Engineer: This site on the Peptoniphilus manganese transport regulator mixes acidic, basic and aromatic side chains on a mostly helical surface. How does a nanobody cover the rings while accommodating both kinds of charge?

The target is: MSPSKEDYIKNIFKDIEERGYSLNKDLSFYLKVSKPSVTEMIKKLSEEGLVYVENQKIYLTRDGEKIAKKLISIHRLWEQFLEKVLDFDEDEIHDQADLLEHATGDKLMESLNKHLDYPKICPHGQKVYINLED

The starting nanobody, our first reference, is: EVQLVESGGGLVQPGRSLTLSCAASLFTFSKFIMGWYRQAPGKQRELVAAINVDIMLIADSVKGRFTISRDNAKNSIYLQMNSLRPEDTALYYCAANRGGDDHFKYWGQGTQVTVSS

Co-folded model of the target and the binder:
Amino acid sequence: MSPSKEDYIKNIFKDIEERGYSLNKDLSFYLKVSKPSVTEMIKKLSEEGLVYVENQKIYLTRDGEKIAKKLISIHRLWEQFLEKVLDFDEDEIHDQADLLEHATGDKLMESLNKHLDYPKICPHGQKVYINLED
Amino acid sequence: EVQLVESGGGLVQPGRSLTLSCAASLFTFSKFIMGWYRQAPGKQRELVAAINVDIMLIADSVKGRFTISRDNAKNSIYLQMNSLRPEDTALYYCAANRGGDDHFKYWGQGTQVTVSS
């Protein structure tokens, strides 16, 4: 399956959190897509007002950041649910959460979050941004 | 349990070559993104090279001199370091990331590479 716009936005956010910007080569590497494919998607996301490029460095707009934080939070909520409630194998949790995050609407996200008692940190020590102030 | 064990470090003269090895006790090794990081005294740890299946990422500072390779049958990765320079002196770490994870979660203890005349 080809990476979605959501997968790009999520990975751009992770790169920005680690070093302040994202690069075509990093996205190509992590998403396992060609550099021309990255260029084409970044152009589309820029036209939608979700990313911008300065001196070959890729950044998120405020709208893009909002989407990324939501997606990453949904992913981490599913990881916690799969691990703690369903006893999923640790080797399979991430792949399953990846699939579920794209299918999770607002009502399901809110119910999942409530069920887990609004965790601020997932079991792996990573932030659940929708439950953090600021 | 996950263990990453680096080997192959040492003292070498500028211009020479070294090969670092990392043996991994990872269940389903082929699913992991593997990488080499290095840290010089007083500096931040930096990515040197990484491999995701057959896709490679090489840091600009070592591009053309270092290559990474993977042997899934031996659960190992290698860093071939050619044309070594004094600025390559660092503690070199093997790291593993379960594909799609946010961070490299598993780290080796490191192997020292010292390049001096």
């Amino acid at each position: 399956m080809s990476p979605s716009k959501e997968d790009y936005i999520k990975n751009i956010f992770k790169d920005i959190e680690e070093r302040g910007y994202s690069l075509n080569k990093d996205l190509s590497f992590y998403l396992k897509v060609s550099k021309p494919s990255v260029t084409e998607m970044i152009k589309k996301l820029s036209e939608e007002g979700l990313v911008y490029v300065e001196n070959q460095k890729i950044y998120l707009t405020r709208d893009g950041e909002k989407i990324a934080k939501k997606l990453i939070s949904i992913h981490r909520l599913w990881e916690q649910f799969l691990e703690k409630v369903l006893d999923f194998d640790e080797d399979e949790i991430h792949d399953q959460a990846d699939l579920l995050e794209h299918a999770t609407g607002d009502k399901l996200m809110e119910s999942l979050n409530k069920h887990l008692d609004y965790p601020k940190i997932c079991p792996h020590g990573q932030k659940v941004y929708i439950n953090l102030e600021d | 349990e996950v263990q990453l064990v680096e080997s192959g470090g040492g003292l070498v003269q500028p211009g020479r070559s070294l090969t670092l090895s990392c043996a991994a006790s990872l269940f389903t090794f082929s699913k992991f993104i593997m990488g080499w990081y290095r840290q010089a005294p007083g500096k931040q740890r930096e990515l040197v090279a990484a491999i995701n299946v057959d896709i490679m990422l090489i840091a600009d500072s070592v591009k053309g001199r270092f290559t990474i390779s993977r042997d899934n049958a031996k659960n190992s990765i290698y860093l071939q370091m050619n044309s070594l320079r004094p600025e390559d002196t660092a503690l070199y770490y093997c790291a593993a990331n379960r594909g799609g994870d946010d961070h490299f979660k598993y780290w080796g203890q490191g192997t020292q590479v010292t390049v001096s005349s």

Analyst: We can compare each design with the reference, the best so far. All structures and outcomes here are computed predictions, untested by experiment. Numbering runs sequentially along each chain, without an antibody scheme, and mutations are always in the binder.

Engineer: What does Asn52→Trp/Lys105→Ser do?

Analyst: Predicted affinity is lower, so the reference stays. Asn52 in CDR2 hydrogen-bonds to the backbone of target Phe29, while Lys105 in CDR3 only grazes target His124. Tryptophan may be too bulky there, but the design has no reliable pose to confirm that.

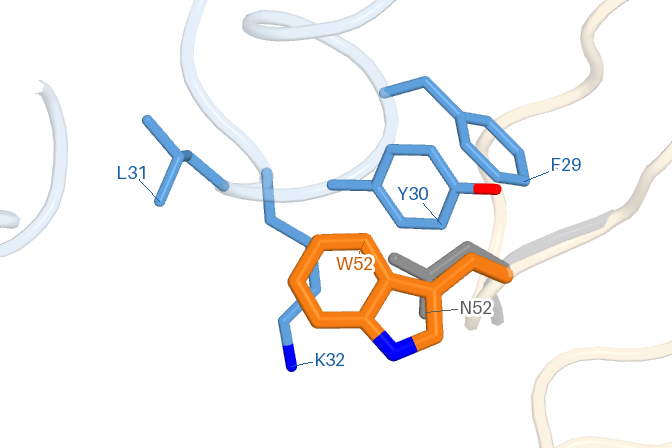
Asn52→Trp overlaid on the earlier pose near target Phe29 and Lys32, with the old side chain gray, the new orange and target residues blue. These views use one predicted model apiece and draw its polar contacts as dashes; only those that persist from model to model count as bonds in the text.

Engineer: And Met56→Tyr/Arg98→Lys?

Analyst: It comes out about level in the prediction, and neither mutation is kept. Either residue at CDR2 position 56 hardly reaches target Phe29. In CDR3, lysine preserves arginine's positive charge and its salt bridge to target Asp95.

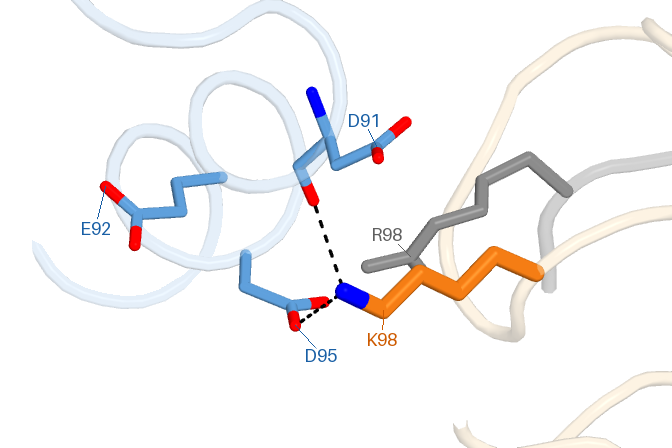
Arg98→Lys beside target Asp91 and Asp95.

Engineer: How about Val53→Asp/Asp102→Phe?

Analyst: Predicted affinity is higher, making this the reference. In CDR2, Asp53 forms a salt bridge with target Lys32, which valine only brushed. In CDR3, position 102 trades salt bridges with target Lys14 and Arg76 for packing against target Tyr30. Either mutation could supply the gain.

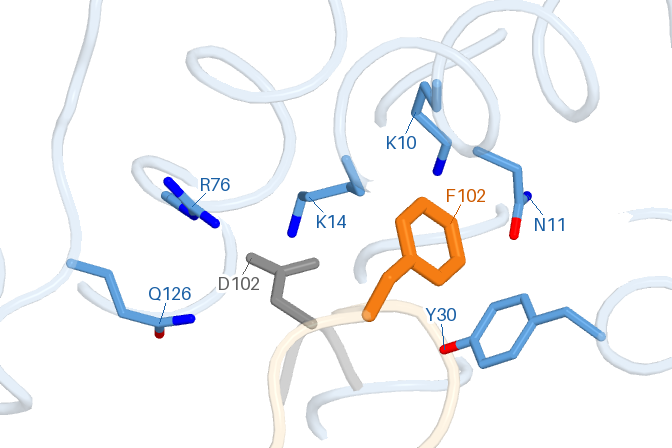
Asp102→Phe among target Lys14, Tyr30 and Arg76.

Engineer: What happens with Asp53→Pro/Gly100→Tyr?

Analyst: It falls far behind in the prediction, with no dependable pose. Proline cannot keep the salt bridge to target Lys32, and tyrosine may crowd CDR3 where glycine lightly touched target Tyr30 and His75.

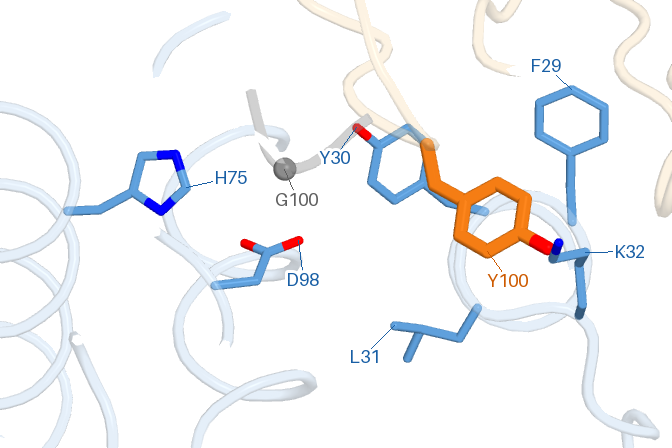
Gly100→Tyr overlaid on the earlier pose near target Tyr30 and His75.

Engineer: And Ile33→Thr/Leu57→Ile?

Analyst: Predicted affinity is much lower. Ile33 in CDR1 and Leu57 in CDR2 both rest against target Phe29, and Ile33 also meets target Tyr30. Added polarity or altered branching could spoil this hydrophobic fit, though the new pose is uncertain.

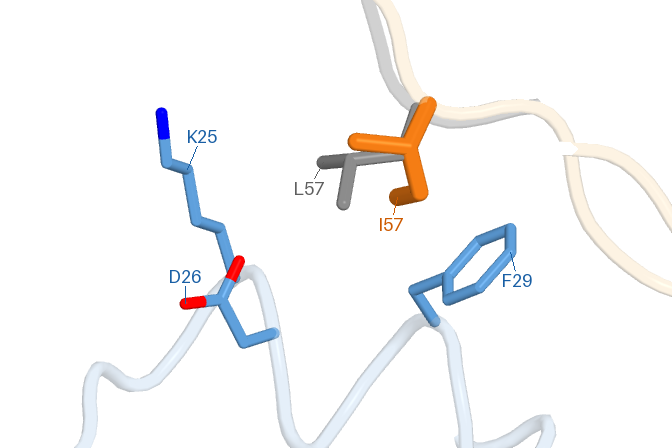
Leu57→Ile overlaid on the earlier pose near target Lys25 and Phe29.

Engineer: What about Leu57→Glu/Arg98→Tyr?

Analyst: This comes out behind in the prediction, without a trustworthy pose. Glutamate puts a charge where leucine covered target Phe29, and tyrosine replaces an arginine that hydrogen-bonded to the backbone of target Asp91. Either could be costly.

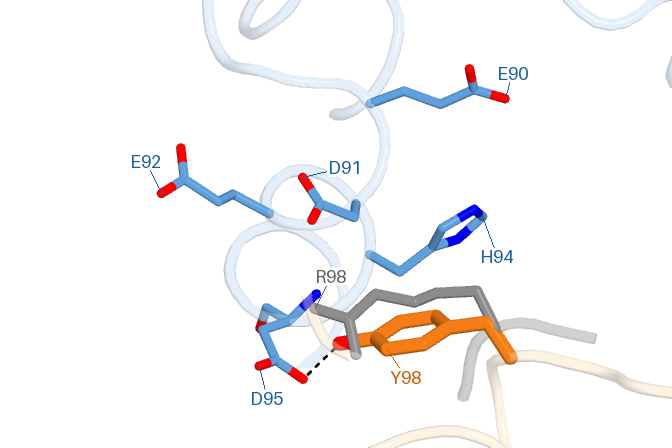
Arg98→Tyr near target Asp91, His94 and Asp95.

Engineer: How does Leu57→Tyr/Phe102→Tyr fare?

Analyst: Its predicted affinity is far lower. Leu57 lay against target Phe29 and Phe102 against target Tyr30. A ring replacing leucine is a larger change than an added hydroxyl, but the pose is unresolved and their effects cannot be separated.

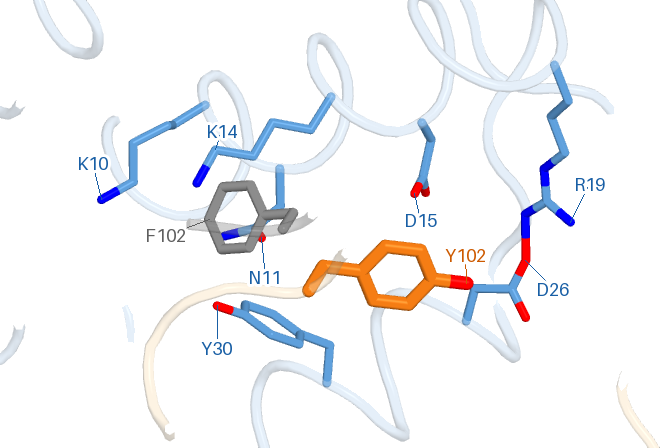
Phe102→Tyr near target Lys14 and Tyr30.

Engineer: And Ile55→Leu/Phe102→Val?

Analyst: It comes out ahead in the prediction and becomes the reference. Leu55 in CDR2 keeps isoleucine's contacts with target Phe29 and Lys32, while Val102 leaves target Tyr30 and only skims Lys14, Arg76 and Gln126. Elsewhere, binder Tyr37 and Gly100 gain hydrogen bonds to target Glu18 and Asp98, respectively, so the benefit may come from the interface resettling.

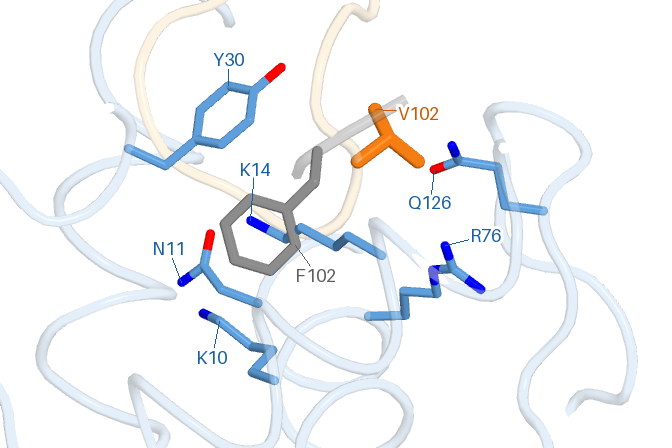
Phe102→Val among target Lys14, Tyr30, Arg76 and Gln126.

Engineer: What does Asp53→Ser/Leu57→Tyr give?

Analyst: Much lower predicted affinity, and no reliable pose. Serine lacks the charge that paired with target Lys32, and tyrosine may not fit leucine's place against target Lys25 and Phe29.

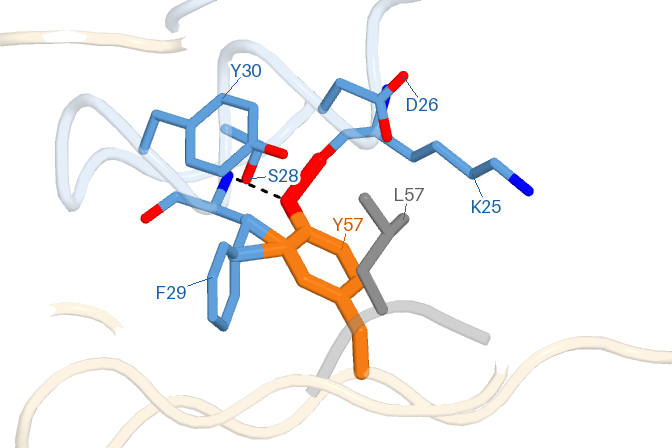
Leu57→Tyr beside target Lys25 and Phe29.

Engineer: And Gly100→Arg alone?

Analyst: It comes out behind in the prediction. Arginine gains a salt bridge to target Asp7, but glycine's backbone hydrogen bonds to target Lys14 and Asp98 give way to one with Asn11. Binder Asp101 also loses its packing against target Ile72, His75 and Arg76. The rearrangement seems to cost more than the new charge pair returns.

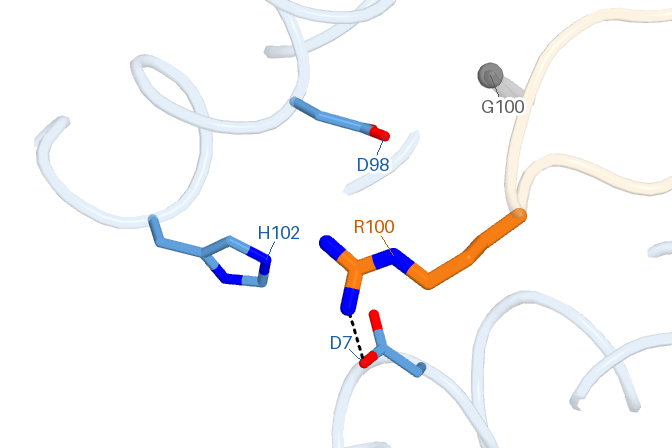
Gly100→Arg near target Asp7 and Asp98, with the old binder overlaid on the new pose.

Engineer: How about Arg98→Glu/Val102→Pro?

Analyst: Predicted affinity is higher, and both mutations carry forward. Glu98 rests against target His94, giving up arginine's bonds to target Asp91 and Asp95. Pro102 nestles against target Lys10, Asn11, Lys14 and Ile72, where valine made only glancing contact. Its ring may also steady the loop, though neither mutation is tested alone.

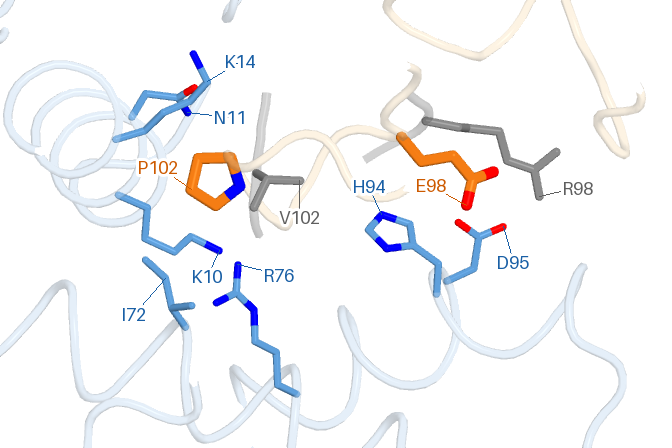
Arg98→Glu/Val102→Pro with target Lys10, Lys14, Ile72 and His94.

Engineer: What about Phe27→Tyr/Phe104→His?

Analyst: The design falls behind in the prediction. Tyr27 in CDR1 keeps the contacts with target Glu90 and Asp91. In CDR3, position 104 moves from target Lys14 toward His94, and binder Pro102 loses target Lys10 and Ile72, suggesting a less well seated loop.

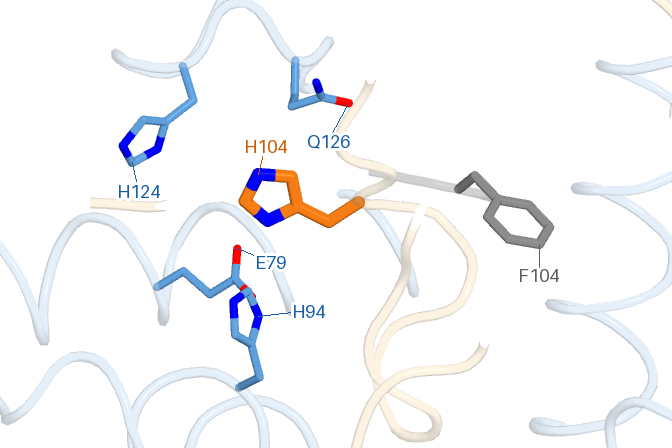
Phe104→His near target His94 and Gln126, with the old binder overlaid on the new pose.

Engineer: And Glu98→Gln/Tyr106→His?

Analyst: Predicted affinity is essentially unchanged, so the reference stands. Glutamine meets target His94 as glutamate did, suggesting the charge is dispensable. His106 in CDR3 loses tyrosine's hydrogen bond to target Glu90, with no evident net penalty.

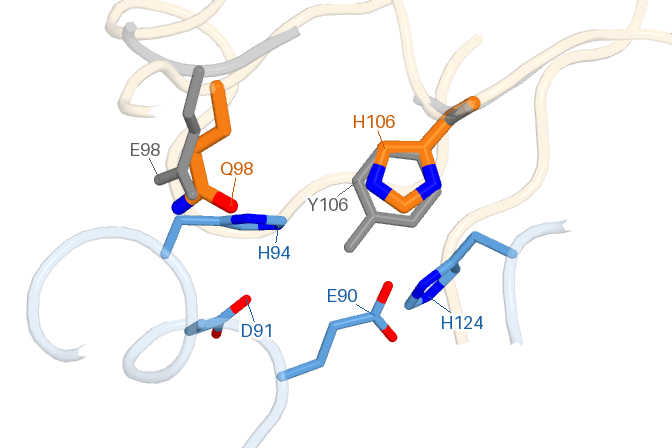
Glu98→Gln/Tyr106→His near target Glu90, His94 and His124.

Engineer: Where does Leu57→Ile/Gly100→Leu land?

Analyst: Far behind in the prediction. Ile57 still touches target Phe29 but loses Lys25. Leu100 reaches target Asp7 and Leu31, but glycine's backbone hydrogen bond to target Lys10 disappears, as does the one from binder Gly99 to target His94. Both loops may fit less well.

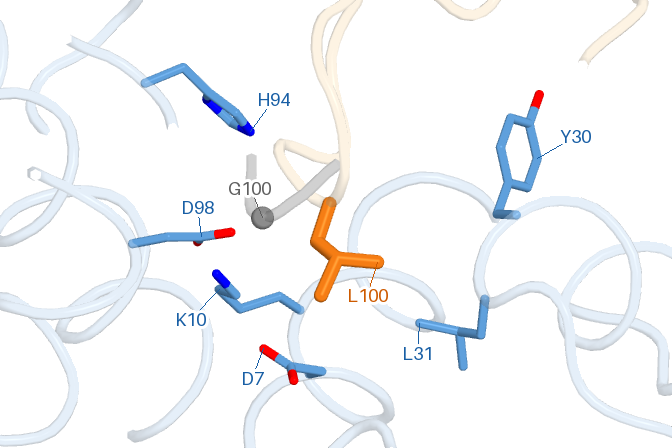
Gly100→Leu among target Asp7, Lys10 and Leu31.

Engineer: And Phe27→His/Lys105→Gly?

Analyst: The prediction puts it roughly even, and neither is kept. His27 loses steady contact with target Glu90 and Asp91, and Gly105 gives up a salt bridge to target Glu79. Binder Glu98 gains a hydrogen bond to target His94, but the contacts do not fully explain the tolerance.

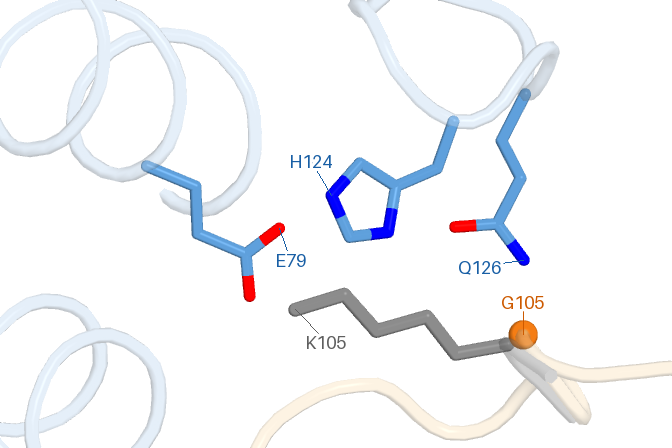
Lys105→Gly near target Glu79, His124 and Gln126.

Engineer: What follows from Gly99→Met/Pro102→Asp?

Analyst: Predicted affinity is far lower, with no dependable pose. In CDR3, methionine may disturb the backbone hydrogen bond from Gly99 to target His94. Aspartate removes proline's rigidity and probably its close packing, despite the target lysines nearby.

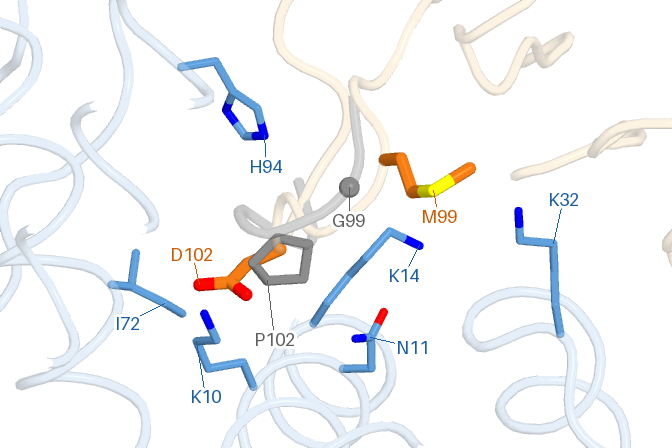
Gly99→Met/Pro102→Asp overlaid on the earlier pose near target Lys14, Ile72 and His94.

Engineer: And Leu57→Ile/Glu98→Leu?

Analyst: It comes out far behind in the prediction, and its pose is uncertain. Leu57 lay against target Lys25 and Phe29, and Glu98 against target His94. Every design with Ile57 fares poorly, which suggests that branching matters, although each carries another mutation.

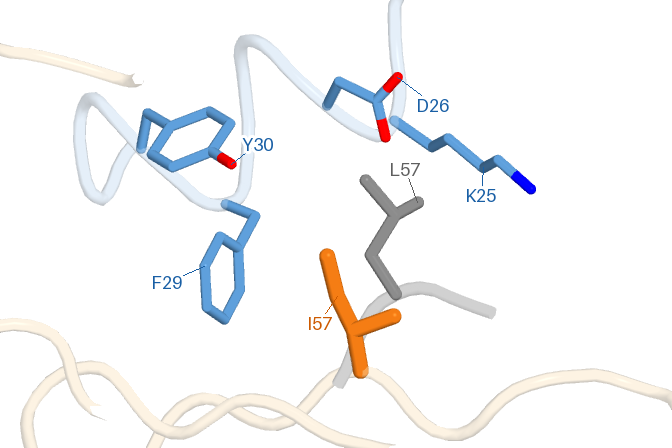
Leu57→Ile beside target Lys25 and Phe29.

Engineer: What does Phe104→Tyr do?

Analyst: Predicted affinity is higher, and it becomes the reference. The ring stays against target Lys14, loses a backbone hydrogen bond to target Gln126, and gains packing and a hydrogen bond with target Tyr30. This lone mutation earns the credit, plausibly because its hydroxyl finds a partner.

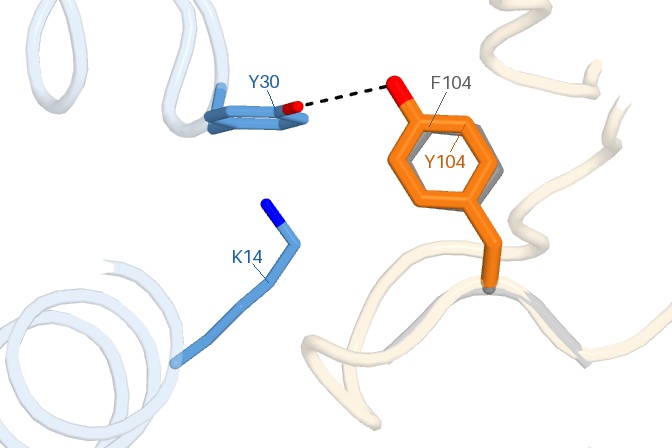
Phe104→Tyr with target Lys14 and Tyr30.

Engineer: Which design is best overall?

Analyst: That one, far ahead of the start in the prediction. It carries Val53→Asp/Ile55→Leu/Arg98→Glu/Asp102→Pro/Phe104→Tyr.

Its sequence is: EVQLVESGGGLVQPGRSLTLSCAASLFTFSKFIMGWYRQAPGKQRELVAAINDDLMLIADSVKGRFTISRDNAKNSIYLQMNSLRPEDTALYYCAANEGGDPHYKYWGQGTQVTVSS

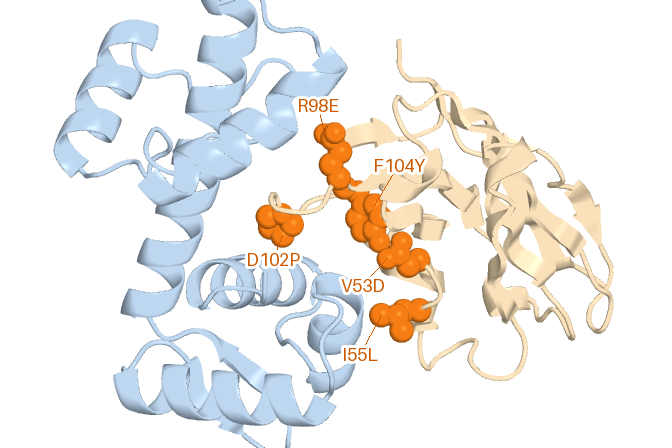
The final complex, with the target pale blue, the binder pale orange and side chains that differ from the start as orange spheres.

Engineer: So what does this target want from a binder?

Analyst: The predictions favor a hydrophobic cover for target Phe29, built from binder Ile33, Ala50, Leu55 and Leu57, with Asn52 hydrogen-bonding to the target backbone. At its edge, acidic side chains at binder positions 53 and 60 pair with target Lys32 and Lys25.

In CDR3, they favor glycines at 99 and 100 making backbone hydrogen bonds, proline at 102 against target Lys10, Asn11, Lys14 and Ile72, and tyrosine at 104 reaching target Tyr30. Binder Asp101 and His103 engage target Arg76, though neither is varied. Positions 27, 98, 105 and 106 appear to tolerate some change.

The predictions argue against large side chains at 100, even one that adds a salt bridge. From paired mutations only, they also disfavor replacing Leu57, removing the acid at 53, or putting aspartate back at 102.